Student: The target is an archaeal Roadblock/LAMTOR2 domain-containing protein: MEATCMPRKKKTVQNLAAVTEPLTVETSTNDLRARLDEIKAYDSVIGYILRNSTSAAIDLKDPTKIIDYAILSSSALDASQKMSELFNLGDVKDIIVEGKDVKVLSLTVDENKISVFMEKNADCGKILKKLRVA

The starting minibinder is: QSEEYKKIISKIKKLLKIFRIRQDGFEEKREEILSNADEKKAEELLKILKELFKNGSEDFKEDAEEIQ

A model of the two together, with the target as the first chain:
């Protein structure tokens, strides 16, 4: 009887015995966080939100925006899922919501929900390439 | 067709113009989807967009008062 038969994708075999307990979810999240920290260094990027079932990382240049941007991040992902279901668009890949001066790119990578906030004219293609390609 | 349907589609188009939503399947098929959606699907889409707009930050709202 299996207690859980859902092997996690990208379960790595980085079994260097000198490290702490393997934290595969935490390791994958740390890799994404490192990529997001690189993306945040772009002049046009305002910040990001990265969350999964166990953690949330929020890194915004303006901390007064954290609550509002977190709500928008969740709402954009929810809207994307609902639209895909309503019109049979298949798997949600990414969603871009453009406002007056800023925009958000939201996507899911494995079990991590990501929103990147940026100036309106920023290059989302460059960001997507860095997040989706290993 | 009905007048209700036309009002729903008009509101959807306004919201999509203010909140430029780009999702591969939807963006490429926007006009087809809006032309072929029955009233129930149009109402549900409008509900989805209104909720997103309601939860939007002030940085993302340009003409919020007109959407009411």
């Amino acid at each position: 009887m299996e207690a859980t038969c859902m092997p996690r994708k990208k379960k790595t075999v980085q079994n260097l015995a000198a490290v702490t307990e393997p934290l595969t979810v935490e390791t994958s999240t740390n890799d994404l966080r490192a990529r997001l920290d690189e993306i945040k260094a772009y002049d046009s990027v305002i910040g990001y939100i990265l969350r999964n079932s166990t953690s949330a990382a929020i890194d915004l240049k303006d901390p007064t925006k954290i609550i509002d941007y977190a709500i928008l991040s969740s709402s954009a992902l929810d809207a994307s899922q609902k639209m895909s279901e309503l019109f049979n668009l298949g798997d949600v890949k990414d969603i871009i919501v453009e406002g007056k001066d800023v925009k958000v790119l939201s996507l899911t990578v494995d079990e991590n929900k990501i929103s990147v906030f940026m100036e309106k004219n920023a290059d989302c293609g460059k960001i997507l390439k860095k997040l989706r390609v290993a | 067709q009905s007048e209700e349907y036309k009002k729903i589609i008009s509101k959807i188009k306004k919201l999509l113009k203010i909140f430029r939503i780009r999702q591969d399947g939807f963006e490429e098929k926007r006009e087809e989807i809006l032309s072929n959606a029955d009233e129930k699907k149009a109402e549900e889409l409008l509900k989805i967009l209104k909720e997103l707009f309601k939860n939007g930050s002030e940085d993302f709202k340009e003409d919020a008062e007109e959407i009411q």

Tutor: All structures and binding effects here are computed predictions, not laboratory measurements.

Student: Would a mutant with arginine 22 to alanine, lysine 41 to asparagine and leucine 52 to glutamate be preferred over the starting baseline?

Tutor: No, the baseline is predicted to bind better. On the binder's third helix, Glu52 gains hydrogen bonds but loses target Ala79, and a charge may suit that leucine site poorly. Ala22 and Asn41 keep their old partners, but no swap is isolated.

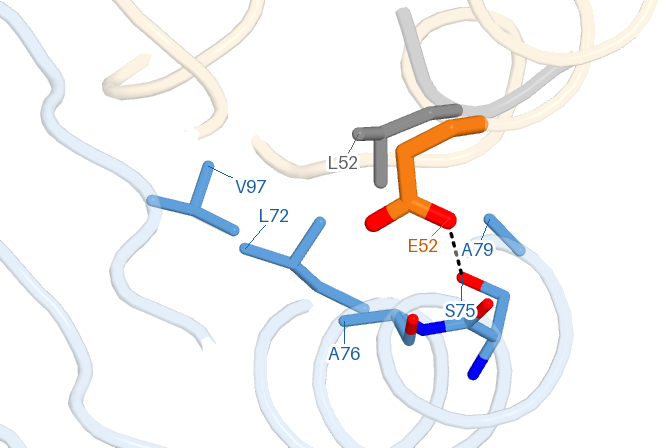
Leucine 52 to glutamate near target Ser75, Ala76 and Ala79, with the old side chain gray, the new orange and target residues blue. In every panel, a dashed line is a polar contact in that particular model; only those that persist from model to model count as bonds in the text.

Student: What verdict would you give arginine 20 to lysine?

Tutor: Neutral; predicted binding is flat. This strand residue still touches target Glu98, but loses their salt bridge and sits near the like-charged target Lys120. That bridge seems dispensable here.

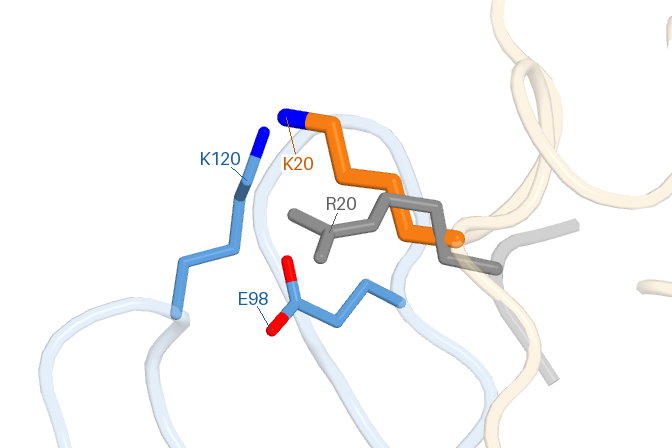
Arginine 20 to lysine, with target Glu98 and Lys120.

Student: Would glutamine 23 to phenylalanine bind better or worse?

Tutor: Neither; it is predicted to be about the same. This loop residue trades a hydrogen bond to target Ser80 for greasy contacts with Met83, Leu89, Val92 and Ile95. The exchange may simply balance.

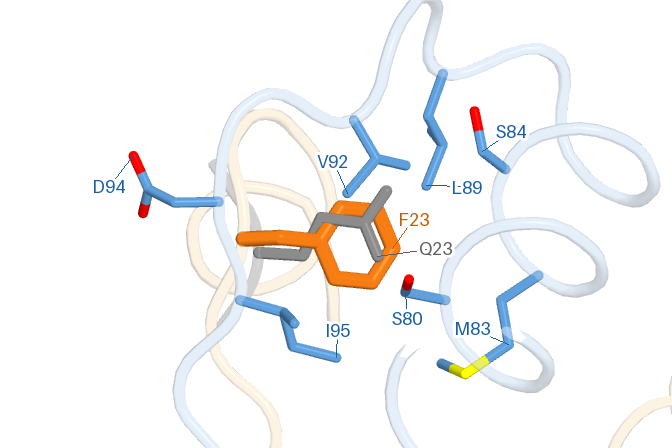
Glutamine 23 to phenylalanine near target Ser80, Met83 and Ile95.

Student: How does aspartate 59 to glutamate look?

Tutor: Unremarkable, with modelled binding unchanged. Either acid in this loop forms a salt bridge with target Lys65 and a hydrogen bond with Tyr69. Added contacts with target Lys100 and Val102 bring no evident gain.

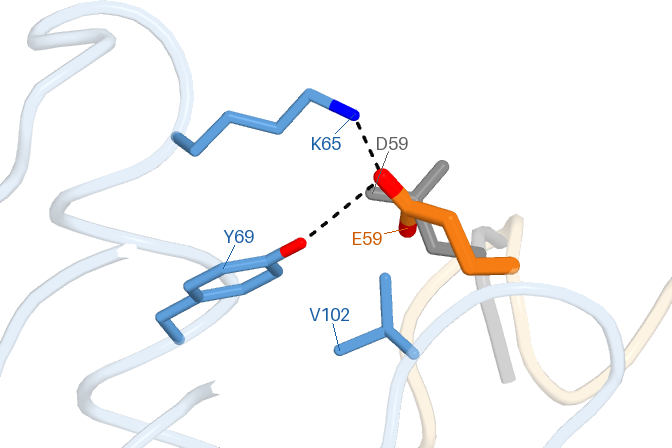
Aspartate 59 to glutamate, with target Lys65, Tyr69 and Val102.

Student: Any benefit from glycine 25 to proline, leucine 45 to glycine and phenylalanine 60 to threonine?

Tutor: None; together they are a large predicted liability. Gly45 gives up most of leucine's contact with target Met83 and Phe87, and may loosen the third helix. Thr60 keeps only Gly99 from a largely hydrophobic target pocket, and Pro25 loses a faint contact. The blame can't be divided.

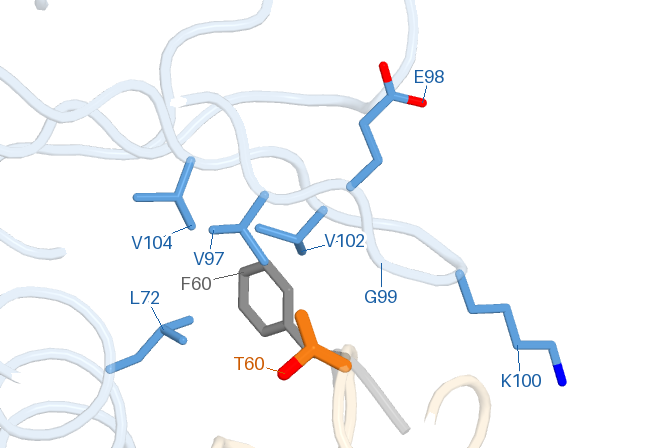
Phenylalanine 60 to threonine near target Leu72, Val97 and Gly99.

Student: Would aspartate 24 to asparagine, isoleucine 48 to leucine and serine 57 to alanine be preferred?

Tutor: No; neither design is predicted to bind better. Helical Leu48 keeps target Lys82 but loses Ala79 and Met83. In the loops, Ala57 retains target Tyr69 without Asp68, and Asn24 stays peripheral. These modest trims appear tolerated.

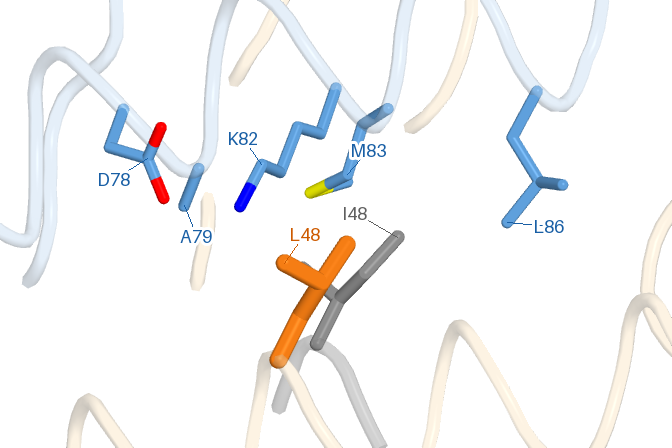
Isoleucine 48 to leucine, with target Ala79, Lys82 and Met83.

Student: Your verdict on phenylalanine 60 to leucine?

Tutor: Neutral, with predicted binding level. The ring reaches from its loop to target Tyr69, Leu72, Val97, Val104 and Phe117, whereas leucine meets only Gly99. The contacts don't explain why that loss costs so little.

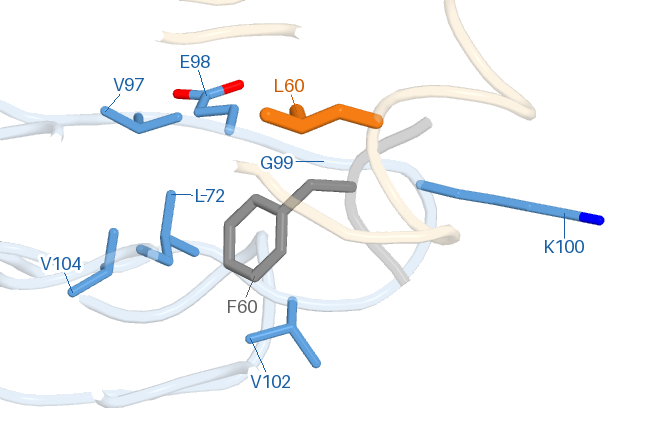
Phenylalanine 60 to leucine near target Leu72, Gly99 and Val104.

Student: Better or worse with glycine 25 to serine, glutamate 44 to serine and isoleucine 48 to valine?

Tutor: About the same, by prediction. Ser25 settles against target Leu89, Ser44 still meets Leu86, and the shorter Val48 keeps Ala79 and Lys82 while losing Met83. This part of the helix seems to accept smaller side chains.

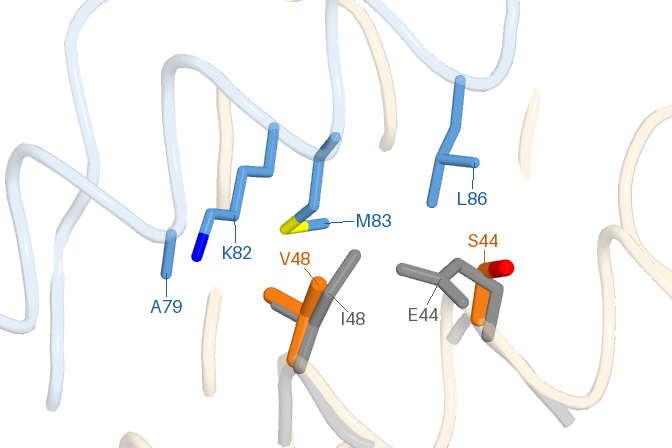
Isoleucine 48 to valine and glutamate 44 to serine, with target Ala79, Lys82 and Leu86.

Student: How do phenylalanine 19 to methionine, glutamate 44 to lysine and phenylalanine 60 to glutamate look?

Tutor: Unremarkable; expected binding is unchanged. On the strand, Met19 keeps target Val97 and adds a backbone hydrogen bond to Glu98. Lys44 still meets target Leu86 despite its reversed charge. Glu60 leaves the pocket for a salt bridge with target Lys100, perhaps compensating.

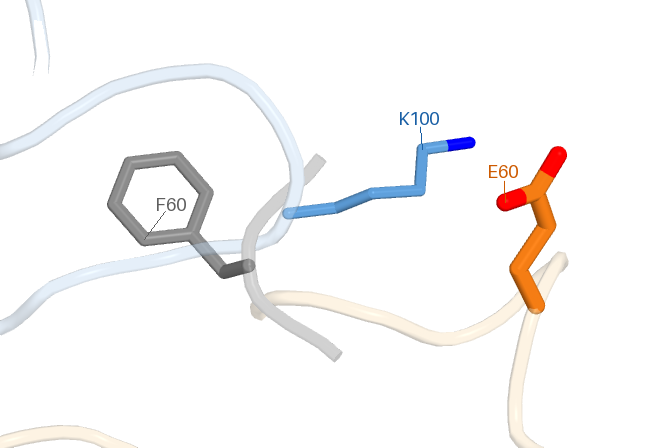
Phenylalanine 60 to glutamate near target Lys100, with the old binder laid onto the new pose.

Student: Any benefit from phenylalanine 26 to leucine, glutamate 44 to aspartate and glutamate 62 to tyrosine?

Tutor: Yes, a predicted benefit, making this mutant the baseline. Loop residue Leu26 loses target Met83, Phe87 and Leu89, Asp44 keeps Leu86, and Tyr62 only grazes Glu98. The binder also shifts, and its Ile18 makes a backbone hydrogen bond with target Glu98. The new seating may be what helps, though no single swap can claim it.

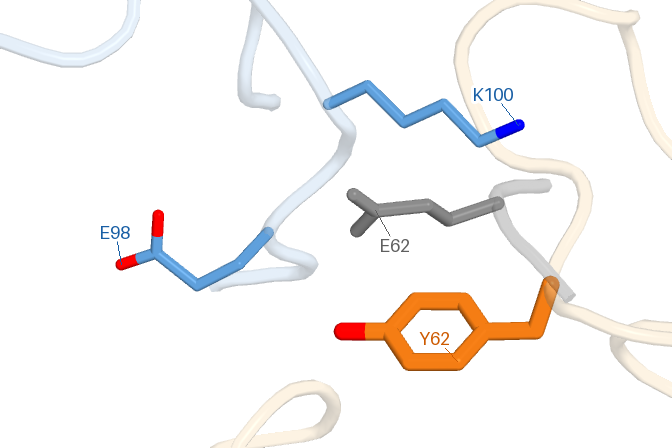
Glutamate 62 to tyrosine, with target Glu98 and Lys100.

Student: Would isoleucine 18 to glutamate, arginine 22 to tryptophan and tyrosine 62 to isoleucine be preferred?

Tutor: No, the prediction favors the baseline. Glu18, ending the first helix, loses the backbone bond to target Glu98, possibly through charge repulsion. Trp22 gives up a salt bridge to target Asp94 and lies against Ile96 and Glu98 as the binder shifts. Ile62 makes no lasting contact.

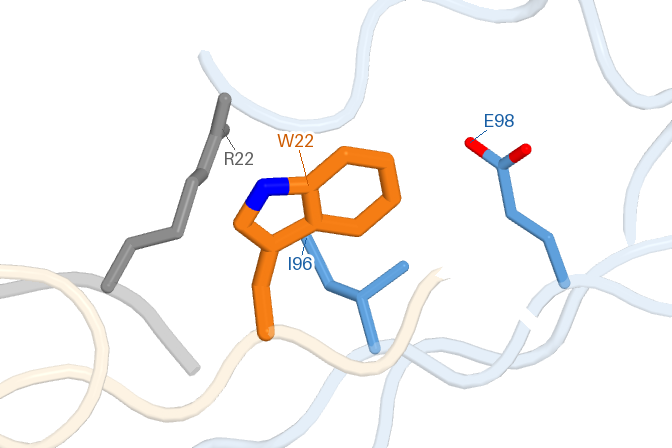
Arginine 22 to tryptophan near target Ile96 and Glu98, with the old binder laid onto the new pose.

Student: What verdict for glutamine 23 to leucine, glycine 56 to leucine and phenylalanine 60 to glutamate?

Tutor: Very unfavourable; predicted binding falls sharply. The binder shifts, with Leu23 meeting target Leu89 instead of Asp91, and Leu56 reaching Leu72. Glu60 exchanges most pocket contacts for backbone hydrogen bonds beside the like-charged target Asp101. That could hurt, although an earlier mutant tolerated Glu60.

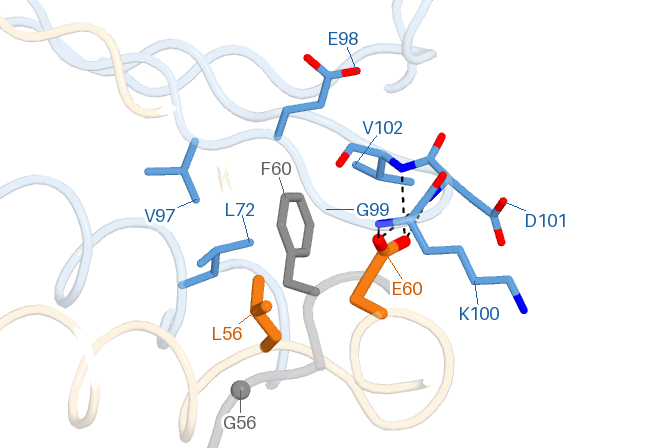
Phenylalanine 60 to glutamate and glycine 56 to leucine, with target Leu72, Gly99 and Asp101.

Student: Would glycine 56 to leucine alone bind better or worse?

Tutor: Better, by prediction, and it joins the baseline. Glycine has no steady partner in this loop, while leucine brushes target Leu72 and Val97. Binder Leu49 also gains target Met83, and binder Asn55 hydrogen-bonds to target Ser75. With such light direct contact, leucine may help by settling the neighbouring helix.

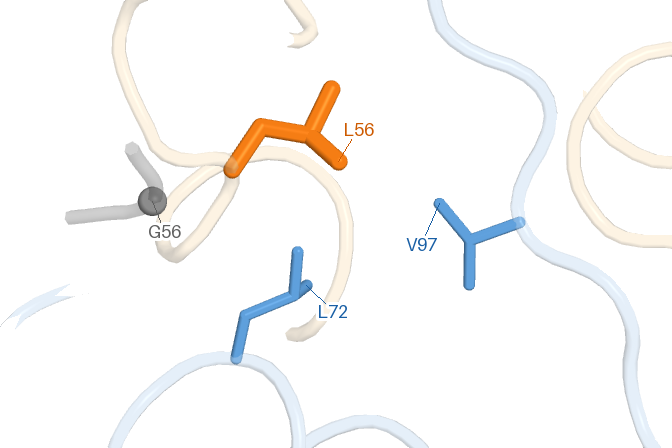
Glycine 56 to leucine, with target Leu72 and Val97.

Student: How does serine 35 to lysine look?

Tutor: Poor; modelled binding deteriorates. Neither residue, on the second helix, contacts the target. Binder Ile18, Arg20 and Ile21 each lose a contact, but why this distant swap matters is unclear.

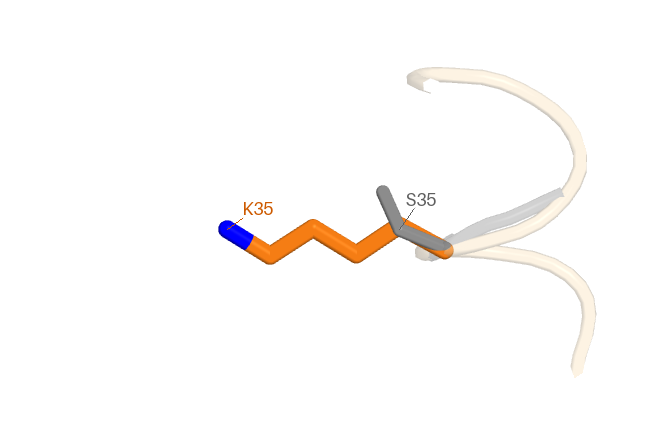
Serine 35 to lysine, with no target residue close enough to draw.

Student: Any benefit from leucine 34 to glutamate?

Tutor: None. It's a predicted liability. This position also lies away from the target, yet binder Ile18 and Arg20 lose backbone bonds to target Glu98 and Ile96. Perhaps leucine supports the fold that positions the strand.

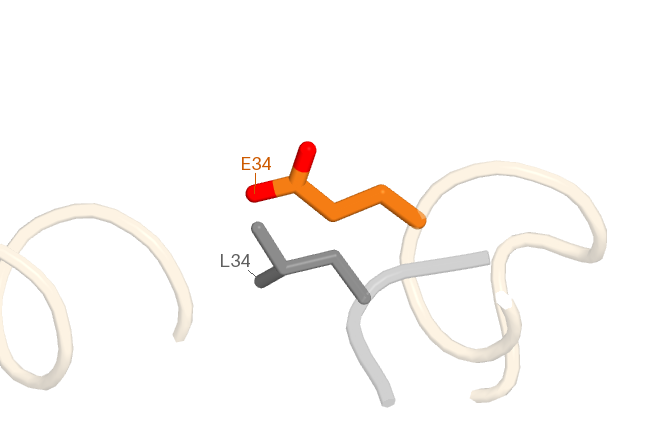
Leucine 34 to glutamate, with the old binder laid onto the new pose and no target residue nearby.

Student: Would arginine 20 to valine, serine 57 to tyrosine and tyrosine 62 to lysine be preferred?

Tutor: No, the baseline is predicted to bind far better. Val20 keeps its backbone bond to target Ile96 but loses the Glu98 salt bridge. Tyr57 loses target Tyr69, and Lys62 loses tyrosine's hydrogen bonds to the backbone of target Glu98 and Gly99. These losses plausibly add up.

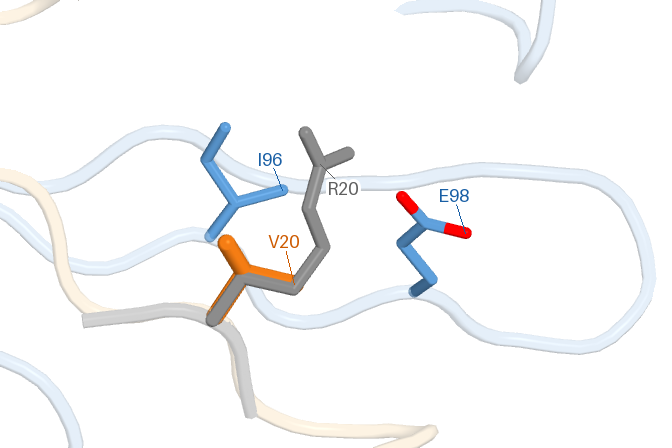
Arginine 20 to valine, with target Ile96 and Glu98.

Student: Your verdict on arginine 30 to phenylalanine?

Tutor: Unfavourable; expected binding goes down. The ring reaches from the second helix to target Met83, where arginine has no steady contact. But the strand pairing slips, with binder Arg20 bonding to target Glu98 instead of Ile96, which may outweigh the gain.

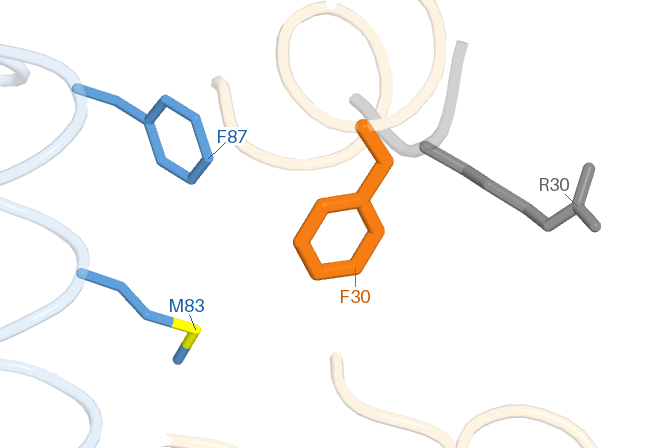
Arginine 30 to phenylalanine near target Met83 and Phe87, with the old binder laid onto the new pose.

Student: Better or worse with leucine 34 to glutamate, aspartate 59 to glutamate and phenylalanine 60 to glutamate?

Tutor: Far worse, by prediction. Glu59 keeps the bridge to target Lys65 but loses Tyr69 and approaches the like-charged Asp68, while Glu60 vacates most of the pocket. Glu34 is unfavourable alone, so the two loop acids probably compound its effect.

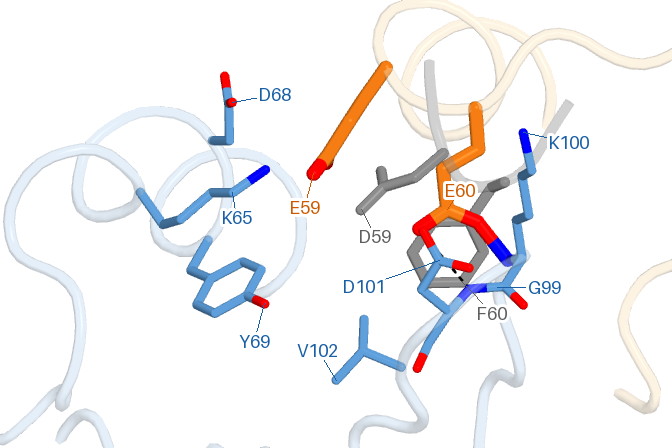
Phenylalanine 60 and aspartate 59 to glutamate near target Lys65, Asp68 and Gly99, with the old binder laid onto the new pose.

Student: How does lysine 29 to valine look?

Tutor: Unremarkable, with predicted binding unchanged. Both side chains rest against target Leu89 from the second helix, suggesting that the charge matters little.

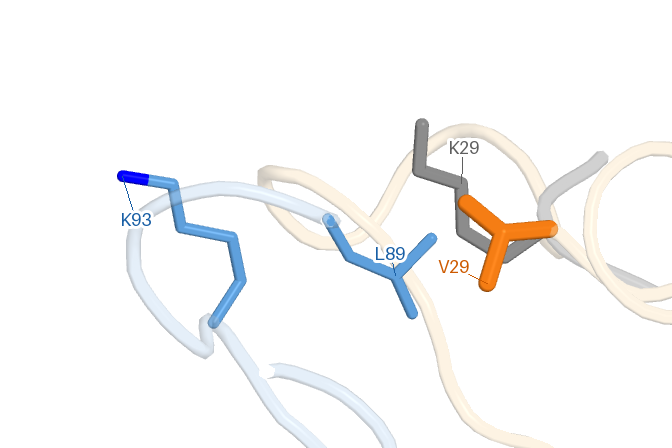
Lysine 29 to valine, with target Leu89 and Lys93.

Student: Which design comes out best?

Tutor: The one carrying phenylalanine 26 to leucine, glutamate 44 to aspartate, glutamate 62 to tyrosine and glycine 56 to leucine. It is predicted to bind far better than the start, with a confidently modelled interface.

Its sequence is: QSEEYKKIISKIKKLLKIFRIRQDGLEEKREEILSNADEKKAEDLLKILKELFKNLSEDFKYDAEEIQ

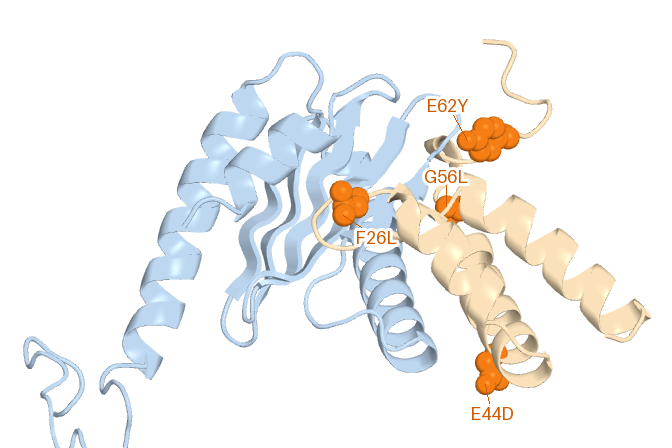
The final complex, with the target pale blue, the binder pale orange and changed side chains as orange spheres.

Student: What does this target want from a binder?

Tutor: The predictions favor binder residues 18 to 22 pairing backbone to backbone with target Asp94, Ile96 and Glu98, with arginines at 20 and 22 facing the acids. They favor hydrophobic binder residues at 33, 45, 48, 49 and 52 along the target surface from Ala76 to Leu89. The best loop has Leu56, an acid at 59 for target Lys65, and Tyr62 near target Gly99. Binder Phe60 fills the pocket, though leucine is tolerated on the starting design.

Binder positions 23, 29 and 44 appear forgiving. The predictions argue against Phe30, Glu34 and Lys35, which seem to disturb the strand indirectly, and against combinations that strip several contacts at once.